The target is cell division cycle protein 27 homolog B from Mesangiospermae, possibly a single domain of it.

Target sequence: MYSSCNFFILHWCFIYIHRYVALEDFENGIKSFQNALRIDSRHYNAWHGLGMVYLRQEKFEISEHHFRLAFQINPCSSVIMSYLGTALHTLKKNKEALEMMDRAILADKKNPLPFYQKANILVSMENFDGALAVLEELKEFAPRECSIYALMGRIYKRRNMYDRAMLNFGLALDLKPSATDVAAIKAAIEKLHVPDELEDKDAL

Starting minibinder sequence: SKEERLEKLAEQIEASKGELTALELQLEAVRANNPQGDPDANKEIERLAFKIAKVRVRLYDLREDVEEVEEE

The predicted pose of the binder on its target:
Amino acid sequence: MYSSCNFFILHWCFIYIHRYVALEDFENGIKSFQNALRIDSRHYNAWHGLGMVYLRQEKFEISEHHFRLAFQINPCSSVIMSYLGTALHTLKKNKEALEMMDRAILADKKNPLPFYQKANILVSMENFDGALAVLEELKEFAPRECSIYALMGRIYKRRNMYDRAMLNFGLALDLKPSATDVAAIKAAIEKLHVPDELEDKDAL
Amino acid sequence: SKEERLEKLAEQIEASKGELTALELQLEAVRANNPQGDPDANKEIERLAFKIAKVRVRLYDLREDVEEVEEE
Repeated sequence: MYSSCNFFILHWCFIYIHRYVALEDFENGIKSFQNALRIDSRHYNAWHGLGMVYLRQEKFEISEHHFRLAFQINPCSSVIMSYLGTALHTLKKNKEALEMMDRAILADKKNPLPFYQKANILVSMENFDGALAVLEELKEFAPRECSIYALMGRIYKRRNMYDRAMLNFGLALDLKPSATDVAAIKAAIEKLHVPDELEDKDAL
Repeated sequence: SKEERLEKLAEQIEASKGELTALELQLEAVRANNPQGDPDANKEIERLAFKIAKVRVRLYDLREDVEEVEEE
């Protein structure tokens, strides 16, 4: 088990993972994480941080490699497993991705990320019933996460269950999604409006 | 004034919440009377679901307007 080589360096790099990714400052992020690895080659948060930067750059093979290095050093982290599973999914290794998400769930049953990513993988495999079941589990302990309802809405839309799709998109809006997500949800609601033959037909 | 604008927004939010509650009750009633999946009831369910979604869009926009006024 990774016991610690320098807690303050590891904690500092973890804070900077989110900063560099959010600011899209990839060059400085890579330099910072590489410097940490020169000091301590077992710095798993630096390996994870590099994986995150390469994932945002859509360099999926390199991203998976770096997440796997972080996983080999810290195989008990639900977060590292979740991102390794995400990278495996982008490489179309869906069986491995699902197995990694299941392990991530077992490692931390209150981590919402592997539930959400498992649902996405199942959707890509057209296993809509399985995806909905996972999202219902996630909803039980994270009922205020808008992404759950947005994804359920998209699943119901693909199943032509437009009433449930519209209701879930509406619930997602109640939970204050990002501005980008709001625009997508509003557009999805408008596209789902089915002309009712019993409605007024005086458009024109 | 800022206070008048917030009062008008609050009134609009409360009216929209009332409309949402009424639509949700109508939807529940149609579902409760439709165990067989009647096609006319299914069309009504879709119509009500669309109206509910539109009210929730309006509520989101009104709440955003409140936040903008409060930040002035």

Every structure and outcome below reflects how a computer model sees the interface, and none comes from a laboratory measurement.

## Lys8 to Ala

The first mutant replaces Lys8, which lies in the binder's first helix and has no stable contact with the target, with Ala. Predicted binding is essentially unchanged, and the starting design remains the parent sequence, the best design so far. Ala8 makes no stable contact either, so the lost charge appears to matter little.

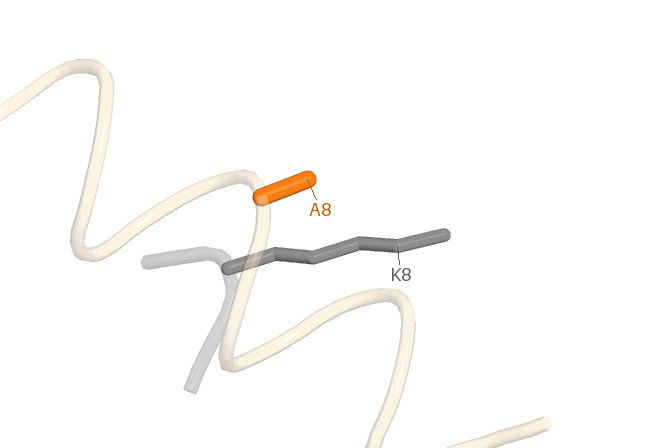
Lys8 to Ala, with the old side chain in gray and the new one in orange; target residues, blue in these close-ups, are too distant to appear here. Throughout, dashed lines are the polar contacts of just the one model drawn; the text goes by what most predictions agree on, which may be fewer bonds.

## Leu27 to Gln

Leu27, also in the first helix, rests against the target's Leu167 and is changed to Gln. The mutant underperforms in silico and is dropped. Its modelled position on the target is too uncertain to assign contacts, but a polar amide is probably a poor substitute in a contact between two leucines.

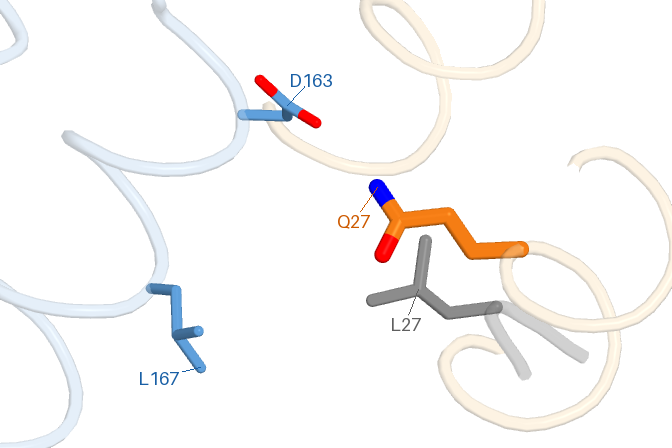
Leu27 to Gln, shown with target residues Asp163 and Leu167.

## Lys43 to Arg

In the binder's second helix, Lys43 has no persistent partner on the target. With Arg in its place, the mutant ranks about level with the parent sequence, which is retained. Arg43 also finds no partner. Elsewhere, the binder's Arg31 now sits near the target's like-charged Arg164, with no evident net cost.

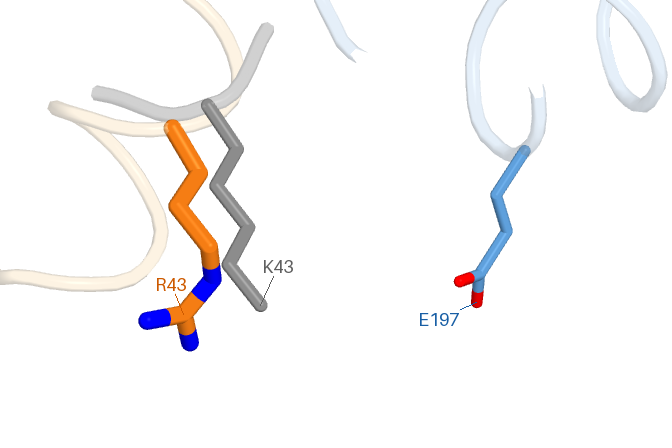
Lys43 to Arg, shown with target residue Glu197.

## Phe50 to Tyr

Phe50, in the second helix, lies against the target's Met166 and His193, and the replacement with Tyr adds a hydroxyl to its ring. This is predicted to strengthen binding greatly, and the mutant becomes the parent sequence.

Tyr50 keeps both contacts, adds one with the target's Ile189 and forms a hydrogen bond to Glu190. Farther along the helix, the binder's Arg63 gains a salt bridge with the target's Asp174. Tyrosine likely suits this site because the ring covers nonpolar surface while the hydroxyl reaches an adjacent carboxylate.

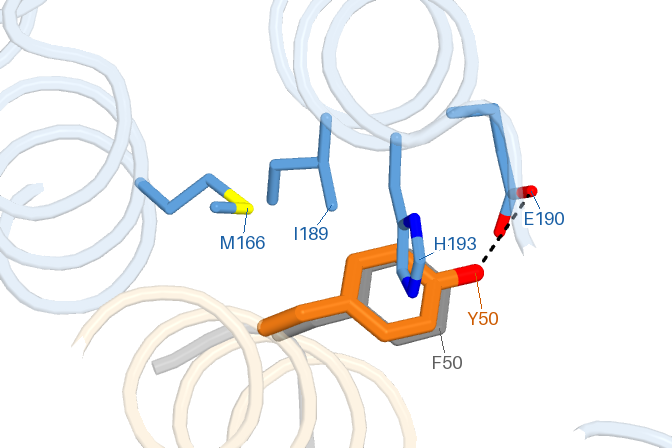
Phe50 to Tyr, shown with target residues Met166, Ile189, Glu190 and His193.

## Arg56 to Lys

The binder's Arg56 lies over the target's Gly170 and forms a salt bridge with Asp174. Changing it to Lys, which preserves the charge, is predicted to impair binding, so Arg stays.

Lys56 still touches Gly170 and pairs with Asp174, but two other contacts disappear: binder Ile52 with target Leu167, and binder Arg63 with Asp174. Charge alone thus seems insufficient. The longer arginine, with its flat guanidinium group, may seat this part of the helix better.

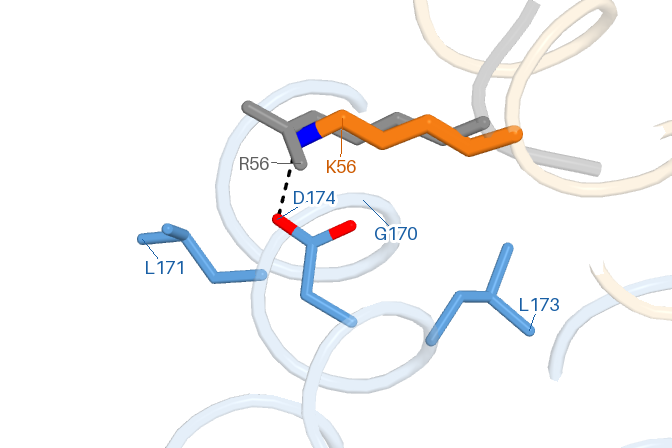
Arg56 to Lys, shown with target residues Gly170, Leu171, Leu173 and Asp174.

## Tyr50 to Leu

Here Leu replaces Tyr50, which contacts the target's Met166, Ile189 and His193 and hydrogen-bonds to Glu190. The mutant ranks far worse and is discarded.

Leu50 still reaches Met166 and His193, but loses Ile189 and the hydrogen bond. The binder's Lys54 also loses its salt bridge with Glu190, and its Val57 no longer rests on the target's Lys186. A shorter, purely nonpolar side chain apparently cannot support this group of interactions.

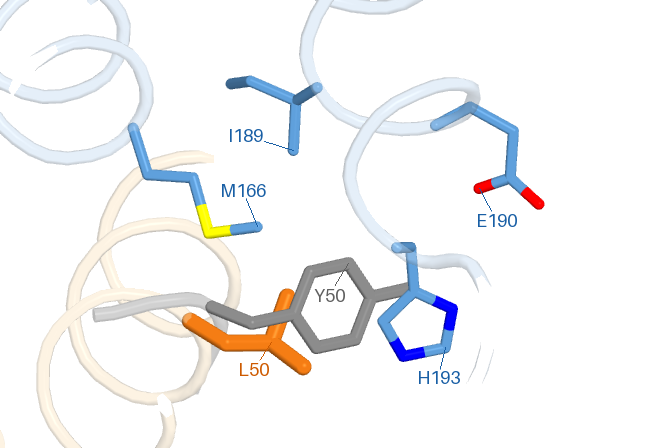
Tyr50 to Leu, shown with target residues Met166, Ile189, Glu190 and His193.

## Arg63 to Tyr

Arg63, toward the end of the binder's second helix, pairs with the target's Asp174. The mutant carrying Tyr here is predicted to bind more weakly, and the parent sequence stands. Tyr63 makes no lasting contact, which suggests that a neutral ring cannot replace a second positive charge beside Asp174.

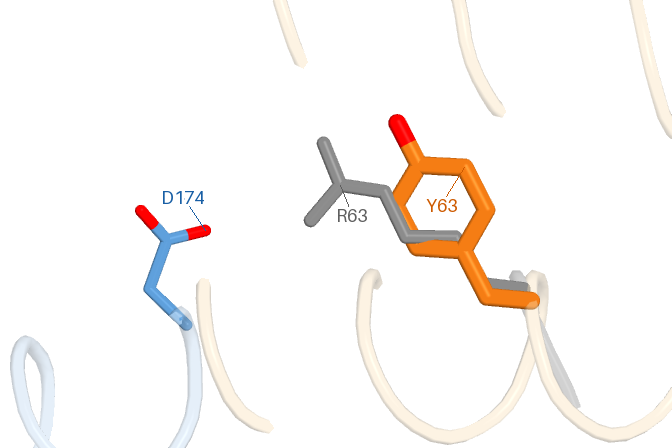
Arg63 to Tyr, shown with target residue Asp174.

## Ile52 to Phe

Ile52, in the second helix, touches the target's Leu167, as the binder's Leu27 and Ala49 do. Replacing it with Phe is predicted to weaken binding severely, and the change is rejected. The model cannot place this mutant reliably, so the cause is uncertain. The space around Leu167 may demand a particular shape that the bulky ring lacks.

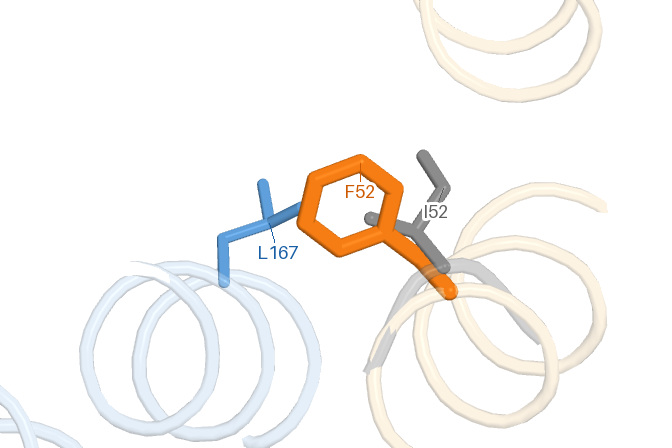
Ile52 to Phe, shown with target residue Leu167.

## Val57 to Ser

The binder's Val57 sits against the target's Leu173 and Lys186 and is changed to the smaller, polar Ser. This mutant outperforms the parent sequence in silico and takes its place, carrying both Tyr50 and Ser57.

Ser57 only grazes those two target residues, so the contacts do not explain the gain. One possibility is that a smaller side chain lets the helix settle more comfortably against the target.

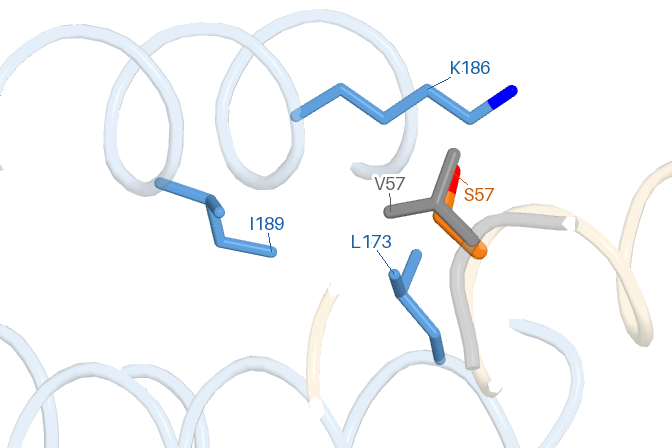
Val57 to Ser, shown with target residues Leu173, Lys186 and Ile189.

## Lys54 to Tyr

One helical turn from Tyr50, the binder's Lys54 lies along the target's Glu190 and forms a salt bridge with it. Tyr at this position ranks far worse and is not adopted.

Tyr54 has no stable contact with the target. The binder's Tyr50 also loses its contact with Ile189 and its hydrogen bond to Glu190, while Ala49 loses its contact with Met166. The lysine's charge pair probably helps hold this whole stretch in place.

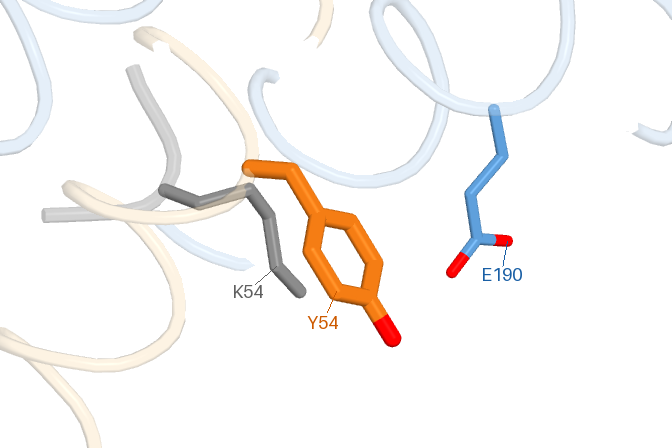
Lys54 to Tyr, shown with target residue Glu190.

## Lys54 to Pro

The next mutant exchanges the same lysine, the partner of the target's Glu190, for Pro. It underperforms by a wide margin in silico, and Lys54 is kept. No dependable bound arrangement emerges. Like Tyr, Pro removes the positive charge, and because it lacks a backbone amide hydrogen, it may also distort the helix.

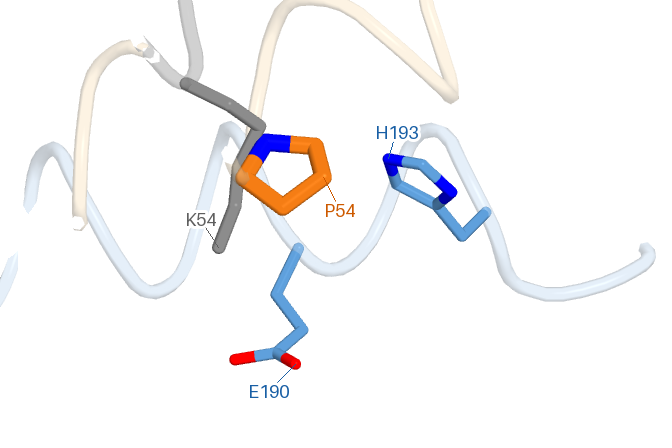
Lys54 to Pro, shown with target residues Glu190 and His193.

## Tyr50 to Leu with Ser57 present

Tyr50 to Leu is tested again, now in the parent sequence containing Ser57, where the tyrosine still engages the target's Met166, Ile189, Glu190 and His193. The replacement is predicted to impair binding sharply and is set aside.

Leu50 touches only Met166, and the salt bridge from binder Lys54 to Glu190 is again lost. Together with the Lys54 to Tyr mutant, this suggests that Tyr50 and Lys54 support each other at Glu190.

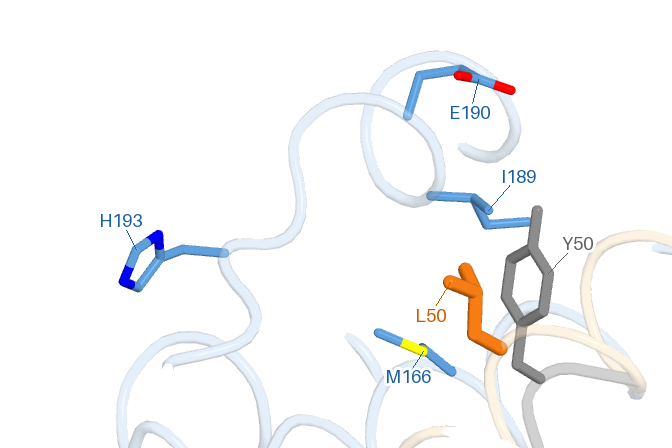
Tyr50 to Leu in the Ser57 background, shown with target residues Met166, Ile189, Glu190 and His193.

## Glu67 to Gln

Near the binder's C-terminus, Glu67 forms a salt bridge with Lys176 in a target loop. Its replacement with neutral Gln leaves predicted binding much the same, and the parent sequence is unchanged. Gln67 has no steady partner, so the bridge seems dispensable, perhaps because it is exposed to solvent at the edge of the interface.

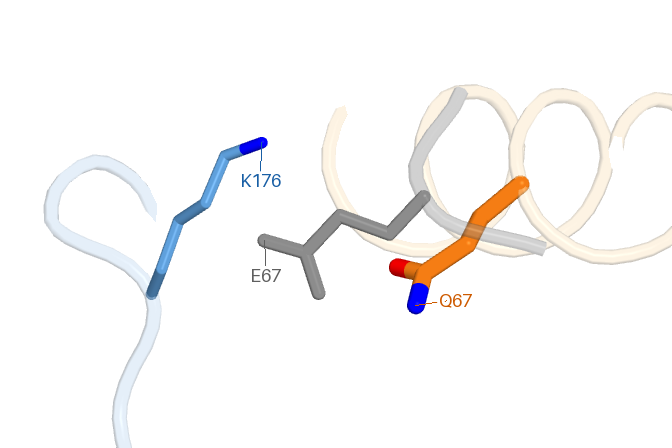
Glu67 to Gln, shown with target residue Lys176.

## Ala29 to Glu

Ala29, in the binder's first helix, has no stable target contact and is changed to Glu. The mutant ranks about the same and is not carried forward. Glu29 likewise stays clear of the target, which probably explains why the added charge makes little difference.

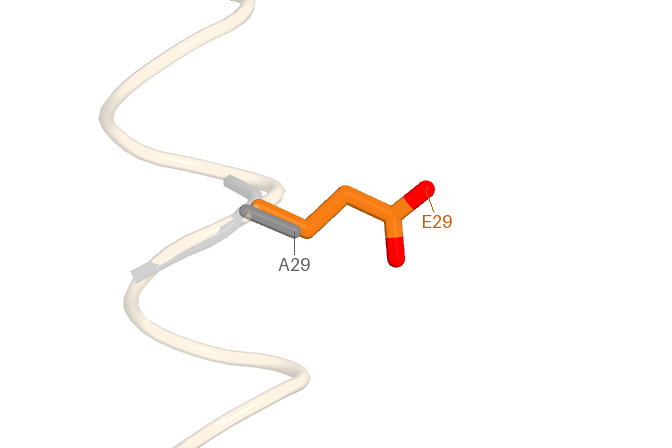
Ala29 to Glu, with no target residue near enough to be drawn.

## Glu46 to Arg

Glu46, early in the binder's second helix, only brushes the target's Tyr162, Asp163 and Met166. Changing it to Arg reverses the charge and is predicted to improve binding. The mutant becomes the parent sequence, adding Arg46 to Tyr50 and Ser57.

Arg46 lies against Tyr162 and donates a hydrogen bond to the backbone of the target's Leu192. Its length and hydrogen-bond donors likely turn a marginal position into a useful one. Removing a negative charge near Asp163 may also help.

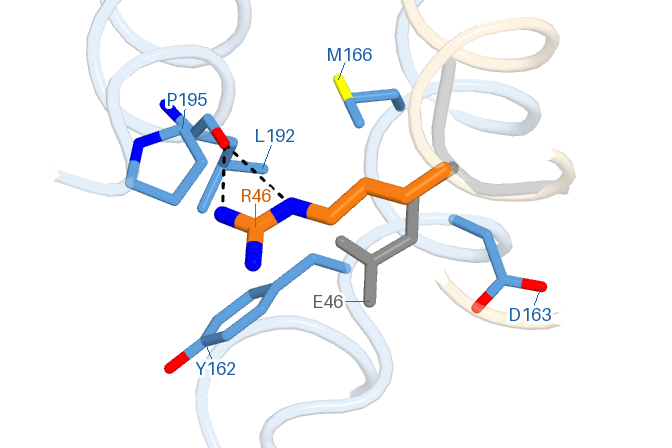
Glu46 to Arg, shown with target residues Tyr162, Asp163, Met166, Leu192 and Pro195.

## Arg56 to Ala

In the current parent sequence, Arg56 covers the target's Gly170 and Leu171 and pairs with Asp174. Shortening it to Ala yields a mutant that ranks worse, so Arg is retained. Ala56 touches only Gly170. Since Lys also falls short here, the site appears to favor arginine's reach and shape along with its charge.

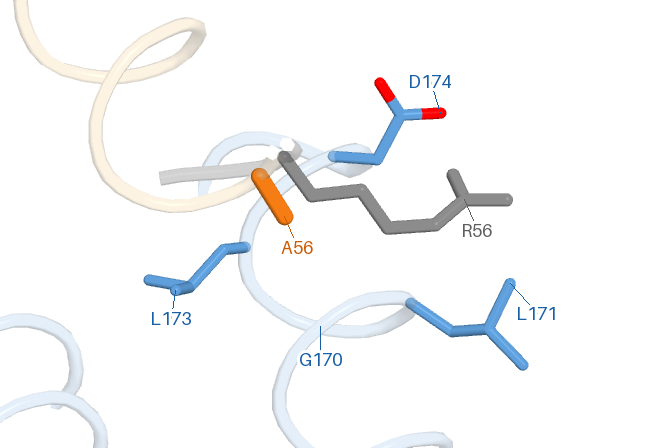
Arg56 to Ala, shown with target residues Gly170, Leu171, Leu173 and Asp174.

## Ile52 to Leu

The binder's Ile52, in contact with the target's Leu167, is replaced by its isomer Leu. The mutant is predicted to bind more weakly and is not kept.

Leu52 still touches Leu167, and the binder's Arg46 even gains a contact with the target's Met166, so the contacts offer no clear explanation. Taken with the Phe mutant, the result suggests that isoleucine's particular branching matters more than hydrophobicity alone.

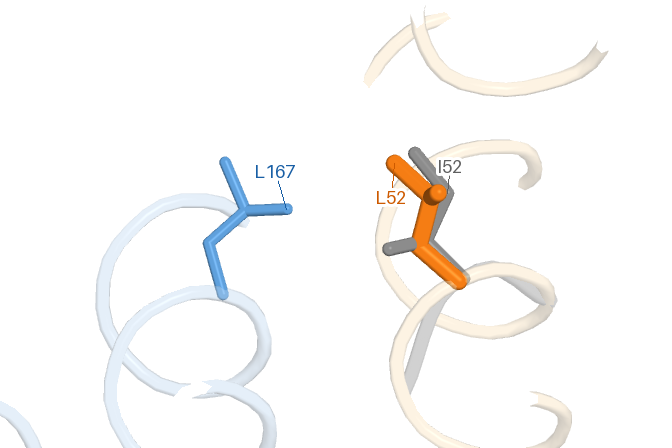
Ile52 to Leu, shown with target residue Leu167.

## Final design and target preferences

The best design combines Phe50 to Tyr, Val57 to Ser and Glu46 to Arg. It ranks far better than the starting design, and its interface is predicted with confidence.

Final sequence: SKEERLEKLAEQIEASKGELTALELQLEAVRANNPQGDPDANKEIRRLAYKIAKVRSRLYDLREDVEEVEEE

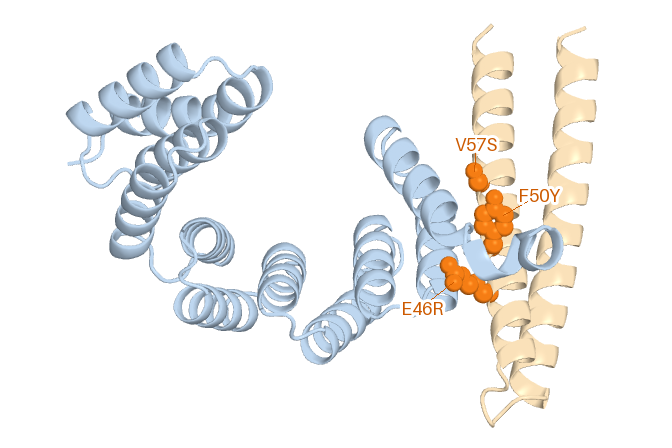
The final complex, with the target in pale blue, the binder in pale orange and the side chains that differ from the start as orange spheres.

The predictions favor a binder that lays one helix across the target's nonpolar Met166, Leu167 and Ile189 and pairs with the acidic residues nearby. Binder position 50 is best served by Tyr, which covers nonpolar surface and hydrogen-bonds to the target's Glu190, with Lys54 pairing with the same glutamate. Around the target's Leu167, the preferred binder residues are a nonpolar Leu at 27 and Ile at 52. The target's Asp174 favors arginines at binder positions 56 and 63, and Arg at 46 reaches the target's Tyr162 and Leu192 backbone. Ser is preferred to Val at 57, for reasons that remain unclear.

The binder's Arg31, Ile45, Ala49, Ala53, Tyr60 and Asp61 also contact the target but are untested, while positions 8, 29, 43 and 67 tolerate the replacements tried. The predictions argue against Gln at 27, Leu at 50, Phe or Leu at 52, and loss of the positive charge at 54, 56 or 63. At the core of this interface, even a conservative exchange such as Arg56 to Lys or Ile52 to Leu is predicted to weaken binding.